# Nanobody Design Against an Aphid MULE Transposase Domain

The target is a MULE transposase domain-containing protein from Aphidinae.

Target sequence: MEVRAEQALRAIRYVRRRSSPPIPENLRAMGDITLSPTWQNRLMHCTDDVEAPFFNGNLEFIENGQITFGGLIFSNLQFLQRFAPYVYQSRVLAVDGTFGVIPRAPGDAQQLVTIHVVLDNISVPVVYALLNRRTENIYMRLWQFLRNDFPQGILNWENINIVADFETALRNAVQRVIPECRLVGCWFHFSQVCLLI

Starting nanobody, numbered sequentially along the chain: QVQLVESGGGLVQPGGSLRLSCVDSRSISKYLNMNWYRQAPGKERELVAALNIFGITKYADSVKGRFTISRDNAKNTVYLQMRDLKPEDTAVYYCNLKRGGGVIDDPWGQGTQVTVSS

Computed backbone of the complex, before any changes:
């Protein structure tokens, strides 16, 4: 079963359409709305009408001694809980990035990053991240979230292979947070590298 | 700003029991992680018990078998049941209810004092 970036974008649309609030001016404002008690209570009352709602939260990091907002994280934890024994068998985490204009996202969104598990040629999204920057620090926080804060029992870090683009900031972040991993570049022009999985 | 309110602390004799409560004014039970920490005078804050969204628990070795973390979603409350208390359990106890996953500085409550002495 395949979970797509569309679910993160669907959560964004749902917030805008169901509540009639002003369109959020930035990712931080959007996060404040989706985490509010009022909005969370509405999501609980709407469970029968839609696919299960996402987990959502802020991604923050320390910069010059201050907490800085870097984006939003989403995950379909209910789906992952059901399939955790299957997902846990995978030794491959893959990272996809979508840059440029992200439809229906606040204007400060710079990219949508998807981290997914690959097993039996099936890609299972674990988290989606809407980021307002492309720096090593924000990528480190994303990986720290997955390693340290994500519910245990879904991801197996033993002998993990991480397949990522050759963007320097992303590579550095992976190596700093998960130094024991095998970092594998995805050469879509040279598919033999991806076959090492 | 979000406020976590811990309660249930107090003075107790060794071998006694207390149940701590943590209530979040936002009142929604979708937390990734629900944690109890403690901090004794002059010491760093340490994790005592954790409960994740899947119901998996984890305890510090020093409290395993004596403390139990649980939740009551209807009351939006997380509990720490403490039994067979020892003087080394004396500390301020803080709850931490983590909703946003990646938030570094999620607000802490003021804590509740537990003092174990004869």
């Amino acid at each position: 079963m395949e979970v797509r970036a569309e679910q993160a974008l669907r959560a964004i649309r749902y917030v805008r359409r169901r509540s009639s609030p002003p369109i959020p001016e930035n990712l931080r404002a959007m996060g404040d709305i989706t985490l509010s008690p009022t909005w969370q209570n509405r999501l609980m009352h709407c469970t029968d009408d839609v696919e299960a709602p996402f987990f959502n939260g802020n991604l923050e990091f320390i910069e010059n001694g201050q907490i800085t907002f870097g984006g939003l994280i989403f995950s379909n934890l209910q789906f992952l809980q059901r399939f955790a024994p299957y997902v846990y068998q995978s030794r491959v985490l893959a990272v996809d990035g979508t840059f440029g204009v992200i439809p229906r996202a606040p204007g400060d969104a710079q990219q949508l990053v998807t981290i997914h598990v690959v097993l039996d040629n099936i890609s299972v999204p674990v988290v989606y991240a809407l980021l307002n920057r492309r720096t090593e620090n924000i990528y480190m926080r994303l990986w720290q979230f997955l390693r340290n804060d994500f519910p245990q029992g879904i991801l197996n870090w033993e002998n993990i292979n991480i397949v990522a683009d050759f963007e320097t900031a992303l590579r550095n972040a992976v190596q700093r947070v998960i130094p024991e991993c095998r970092l594998v570049g995805c050469w879509f022009h040279f598919s033999q590298v991806c076959l090492l999985i | 700003q979000v406020q976590l309110v811990e309660s249930g602390g107090g003075l107790v004799q060794p071998g006694g029991s207390l149940r701590l409560s943590c209530v979040d004014s936002r009142s929604i039970s979708k937390y990734l992680n629900m944690n109890w920490y403690r901090q004794a005078p002059g010491k760093e804050r340490e994790l005592v018990a954790a409960l994740n969204i899947f119901g998996i628990t984890k305890y510090a070795d020093s409290v395993k078998g004596r403390f139990t973390i649980s939740r009551d979603n209807a009351k939006n409350t997380v509990y720490l049941q403490m039994r067979d208390l020892k003087p080394e359990d004396t500390a301020v106890y803080y709850c931490n209810l983590k909703r946003g996953g990646g938030v570094i500085d999620d607000p802490w409550g003021q804590g509740t004092q537990v003092t174990v002495s004869s």

All structures and binding outcomes described here are computed rather than measured.

## 1. K58->I and G101->P

Binder K58, in CDR2, has no lasting target contact, while G101, in CDR3, only grazes target F55, R141, F145 and D149. With both replaced, the candidate is predicted to bind more tightly and becomes the baseline.

I58 rests against target Q152. P101 nestles among target F55, G57, N58, L59, I73 and F145, and its backbone hydrogen-bonds to R141 and the E60 backbone. Elsewhere, binder K98 gains a salt bridge to target D149. Proline plausibly fills a hydrophobic hollow while stiffening the loop, although neither replacement is tested alone.

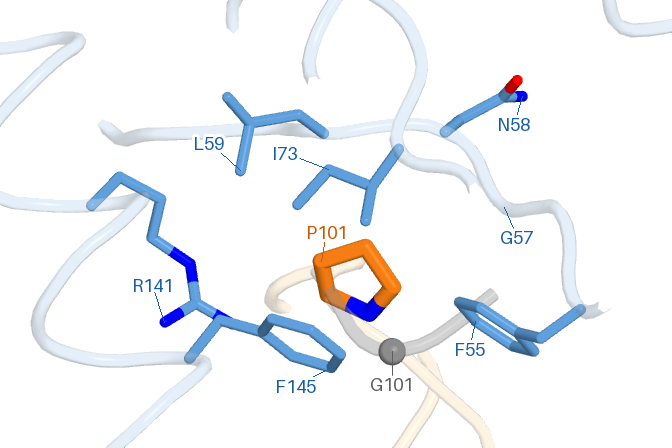
G101->P beside target F55, L59, I73 and F145, with the old side chain gray, the new one orange and target residues blue. Only one of the repeated predictions is pictured each time, with dashes for its possible hydrogen bonds; the text follows the consensus of the predictions, so the two can differ.

## 2. I53->F and P101->L

Binder I53, in CDR2, lightly brushes target P151, and P101 occupies the hollow around target F55 and F145. The pair of replacements is predicted to be severely damaging and is discarded.

No reliable binding pose emerges. Both new side chains are larger and leucine lacks proline's backbone constraint, so crowding or a looser loop could be responsible.

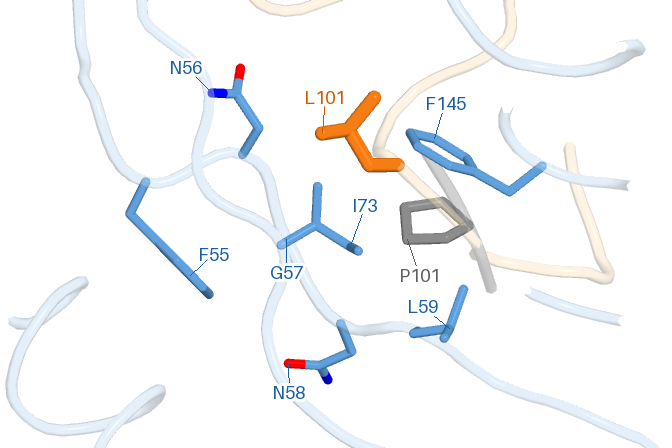
P101->L with target F55, L59, I73 and F145.

## 3. L32->K and N33->G

In CDR1, binder L32 lies against target F55, F145 and P151, while N33 hydrogen-bonds to the backbone of target D149, F150 and Q152. This candidate is expected to reduce affinity sharply, so the baseline stands.

The complex cannot be modelled with confidence. Lysine would bring charge into a nonpolar patch and glycine would forfeit the side-chain hydrogen bonds; either might suffice.

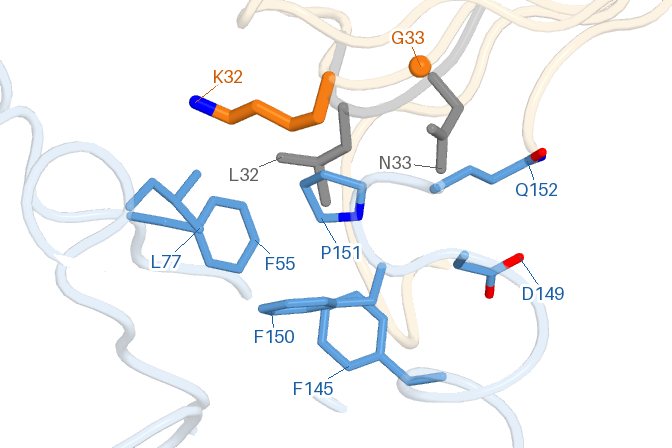
L32->K and N33->G laid onto the baseline pose, near target F55, F145, D149 and P151.

## 4. V103->I

Binder V103, in CDR3, touches target strand residues E60, F61 and I67, and its backbone hydrogen-bonds to E60. The replacement is predicted to be tolerated but brings no clear gain, and valine stays.

I103 keeps the hydrogen bond and contacts target I62 instead of I67. The two β-branched side chains appear to suit this strand about equally.

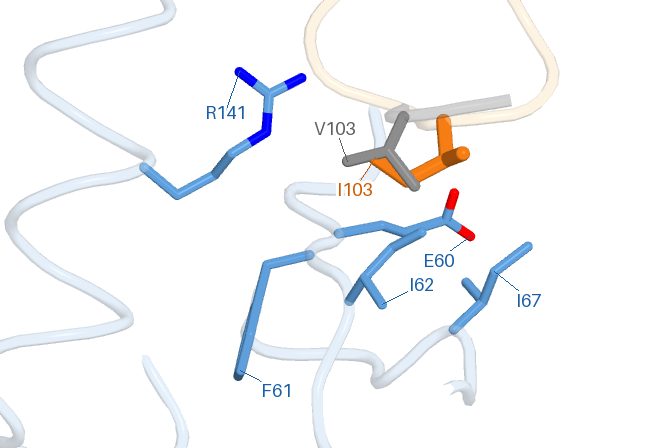
V103->I alongside target E60, F61, I62 and I67.

## 5. G100->A

Binder G100, in CDR3, makes only glancing contact with target F55, R141, F145 and D149. The alanine candidate is predicted to bind more weakly and is set aside.

Its placement on the target is uncertain. Even a methyl group may be too large here, or the loop may need backbone angles that favor glycine.

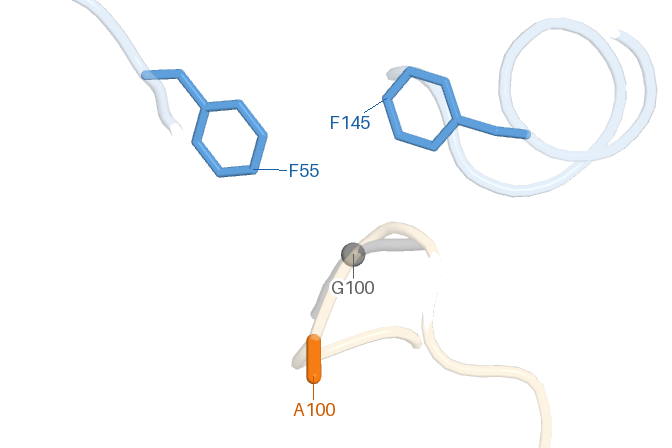
G100->A near target F55 and F145.

## 6. K30->V and K98->L

Binder K30, in CDR1, skims target Q40, and K98, in CDR3, forms the salt bridge with target D149. Predicted affinity is essentially unchanged by the two replacements, and neither is adopted.

V30 has no persistent contact, while L98 still touches target D149 without pairing with its charge. The salt bridge therefore seems dispensable, unless the other replacement masks its loss.

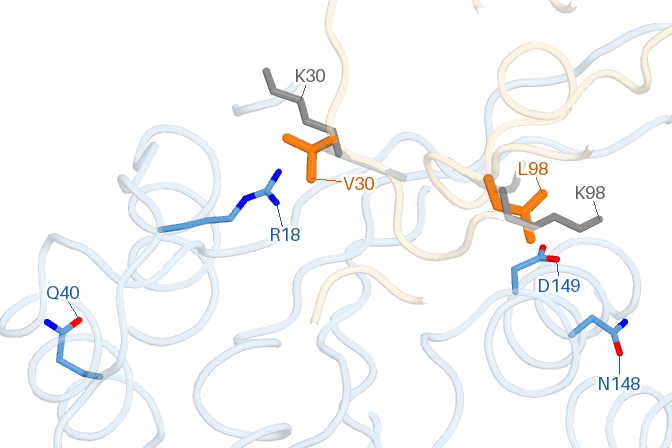
K98->L and K30->V with target D149 and Q40.

## 7. V103->Y

Binder V103 lies along target E60, F61 and I67. Tyrosine here is expected to reduce affinity, and the baseline keeps valine.

Y103 makes only faint contact with target R141, and the backbone hydrogen bonds from binder positions 101 and 103 to target E60 disappear. A site that accepts valine or isoleucine probably cannot hold an aromatic ring without displacing the loop.

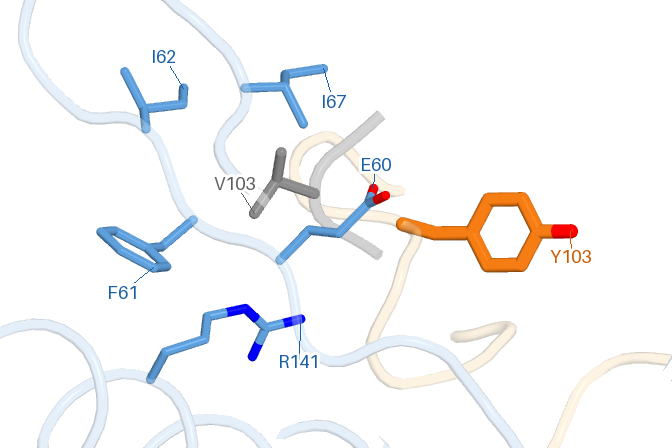
V103->Y with target E60, F61, I62, I67 and R141.

## 8. G100->S

Binder G100, with no side chain, passes close to target F55 and F145. Serine is predicted to be strongly damaging and is not retained.

As with alanine, no dependable pose is found. Both results suggest a need for glycine's small size or flexibility, and a hydroxyl beside aromatic rings may add a further cost.

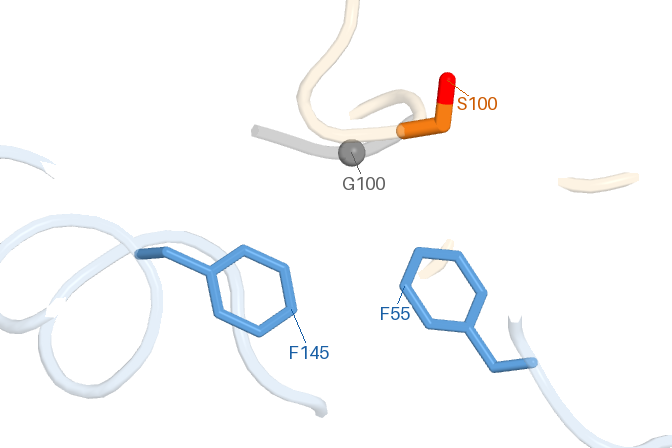
G100->S next to target F55 and F145.

## 9. N33->W

Binder N33 hydrogen-bonds to the backbone of target D149, F150 and Q152 and sits against P151 and Q152. With tryptophan, the nanobody is predicted to bind far more weakly, leaving the baseline in place.

The model yields no trustworthy arrangement of the complex. A bulky indole presumably cannot reproduce the small amide's hydrogen bonds, which could also account for the earlier result with glycine.

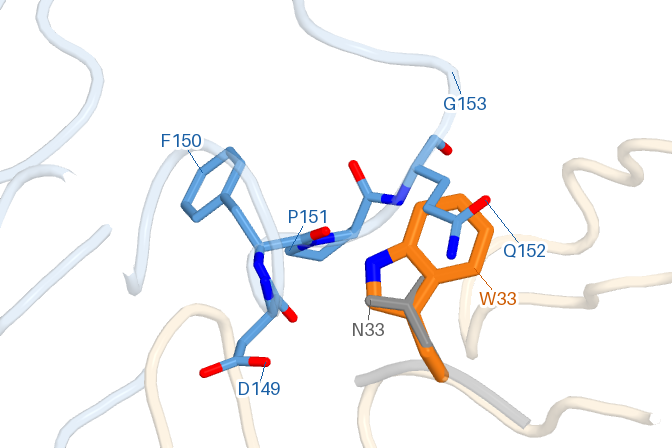
N33->W laid onto the baseline pose, beside target D149, F150, P151 and Q152.

## 10. F54->N

Binder F54, in CDR2, leans on target helix residues L77 and Q81, with a backbone hydrogen bond to Q81. A large loss of affinity is expected from this replacement, which is dropped.

The binding mode becomes uncertain, probably because a short polar side chain cannot cover the helix surface as the phenyl ring does.

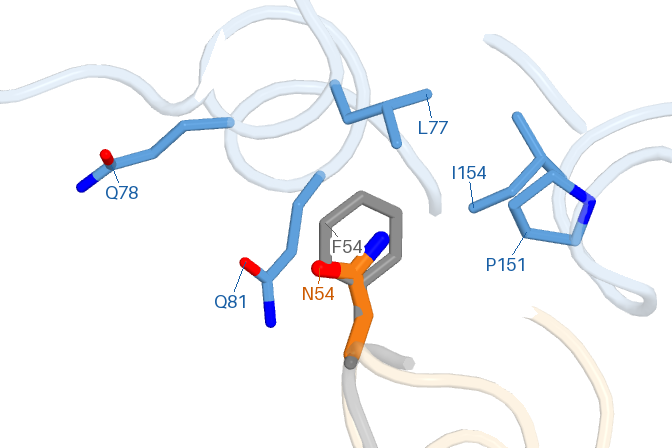
F54->N laid onto the baseline pose, near target L77, Q81, P151 and I154.

## 11. I104->Y

Binder I104, in CDR3, has only marginal contact with target E60 and I67. The replacement is predicted to be advantageous, and this candidate becomes the baseline.

Y104 settles against target I67, and binder F54 gains contact with target P151. The longer aromatic side chain likely reaches nonpolar surface that isoleucine scarcely covers.

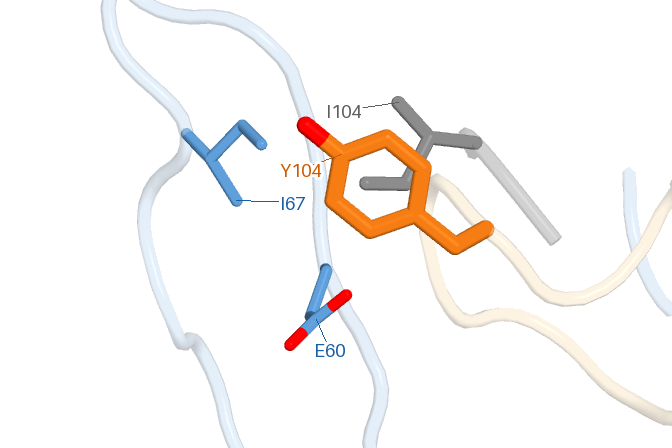
I104->Y with target E60 and I67.

## 12. K30->S and V103->I

Binder K30 grazes target Q40, while V103 now touches target E60, F61, I62 and I67. Together, the replacements are predicted to be damaging, and neither carries forward.

S30 has no stable contact and I103 keeps valine's partners, but binder Y104 loses target I67. Isoleucine may disturb the neighboring tyrosine, or serine may alter CDR1; this candidate cannot separate the two.

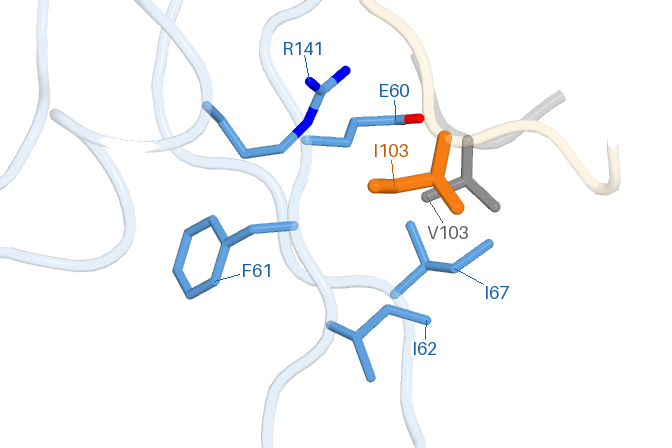
V103->I with target E60, F61, I62 and I67.

## 13. D106->N

Binder D106, in CDR3, has no consistent contact with the target. Its conversion to asparagine is expected to enhance affinity and is added to the baseline.

N106 hydrogen-bonds to target D149. The likely explanation is that a neutral amide both removes a negative charge near this carboxylate and offers it a hydrogen-bond donor.

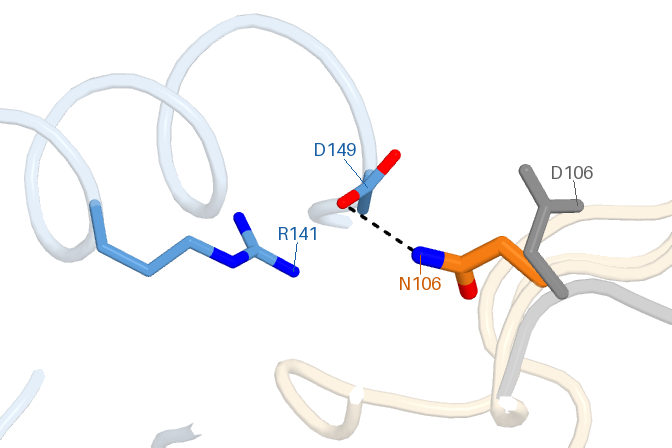
D106->N near target R141 and D149.

## 14. F54->N

In the current baseline, binder F54 spans target L77, Q81, P151 and I154. The candidate is predicted to bind much more weakly, so phenylalanine remains.

N54 retains only target Q81, and binder P101 loses contact with target F55. The same result in two backgrounds supports a need for substantial hydrophobic surface here.

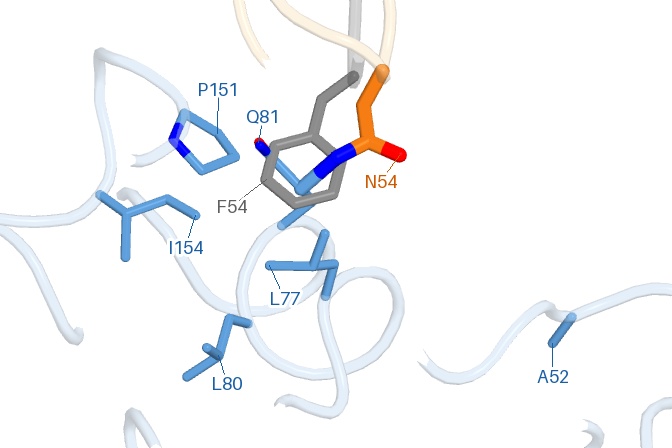
F54->N among target L77, Q81, P151 and I154.

## 15. M34->L and V103->I

Binder M34, in CDR1, makes no sustained target contact, and V103 lies against target E60, F61, I62 and I67. The pair is predicted to be tolerated, without clear benefit, and the baseline is unchanged.

L34 also stays clear of the target, and I103 reproduces valine's contacts. Since isoleucine is accepted here beside binder Y104, suspicion for candidate 12 shifts toward K30->S, though the contacts do not explain that effect.

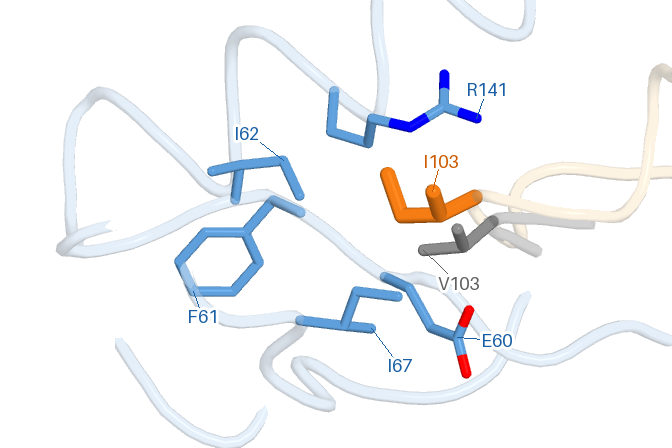
V103->I beside target E60, F61, I62 and I67.

## What the Target Favors

The best design is candidate 13, which carries K58->I, G101->P, I104->Y and D106->N. It is predicted to bind far more tightly than the starting nanobody, through a confidently modelled interface.

Final sequence: QVQLVESGGGLVQPGGSLRLSCVDSRSISKYLNMNWYRQAPGKERELVAALNIFGITIYADSVKGRFTISRDNAKNTVYLQMRDLKPEDTAVYYCNLKRGPGVYDNPWGQGTQVTVSS

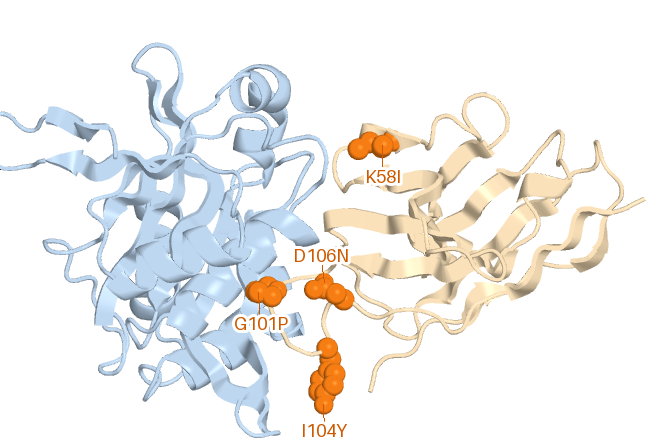
The final complex, with the target pale blue, the binder pale orange and side chains that differ from the start as orange spheres.

The predictions favor a CDR3 that pairs its backbone with target N58 and E60. This loop does best with glycine at binder position 100, proline at 101 in the hollow around target F55 and F145, valine or isoleucine at 103, and tyrosine at 104 reaching target I67. At binder position 106, a neutral hydrogen-bond donor suits target D149.

Around the target's P151 loop, the models favor asparagine at binder position 33 for backbone hydrogen bonds and phenylalanine at 54 to cover target L77, Q81, P151 and I154. Binder L32 and I58 add nonpolar contact, although their individual contributions are not isolated.

The predictions argue against adding a side chain at binder position 100, aromatic bulk at 33 or 103, a small polar residue at 54, and negative charge at 106.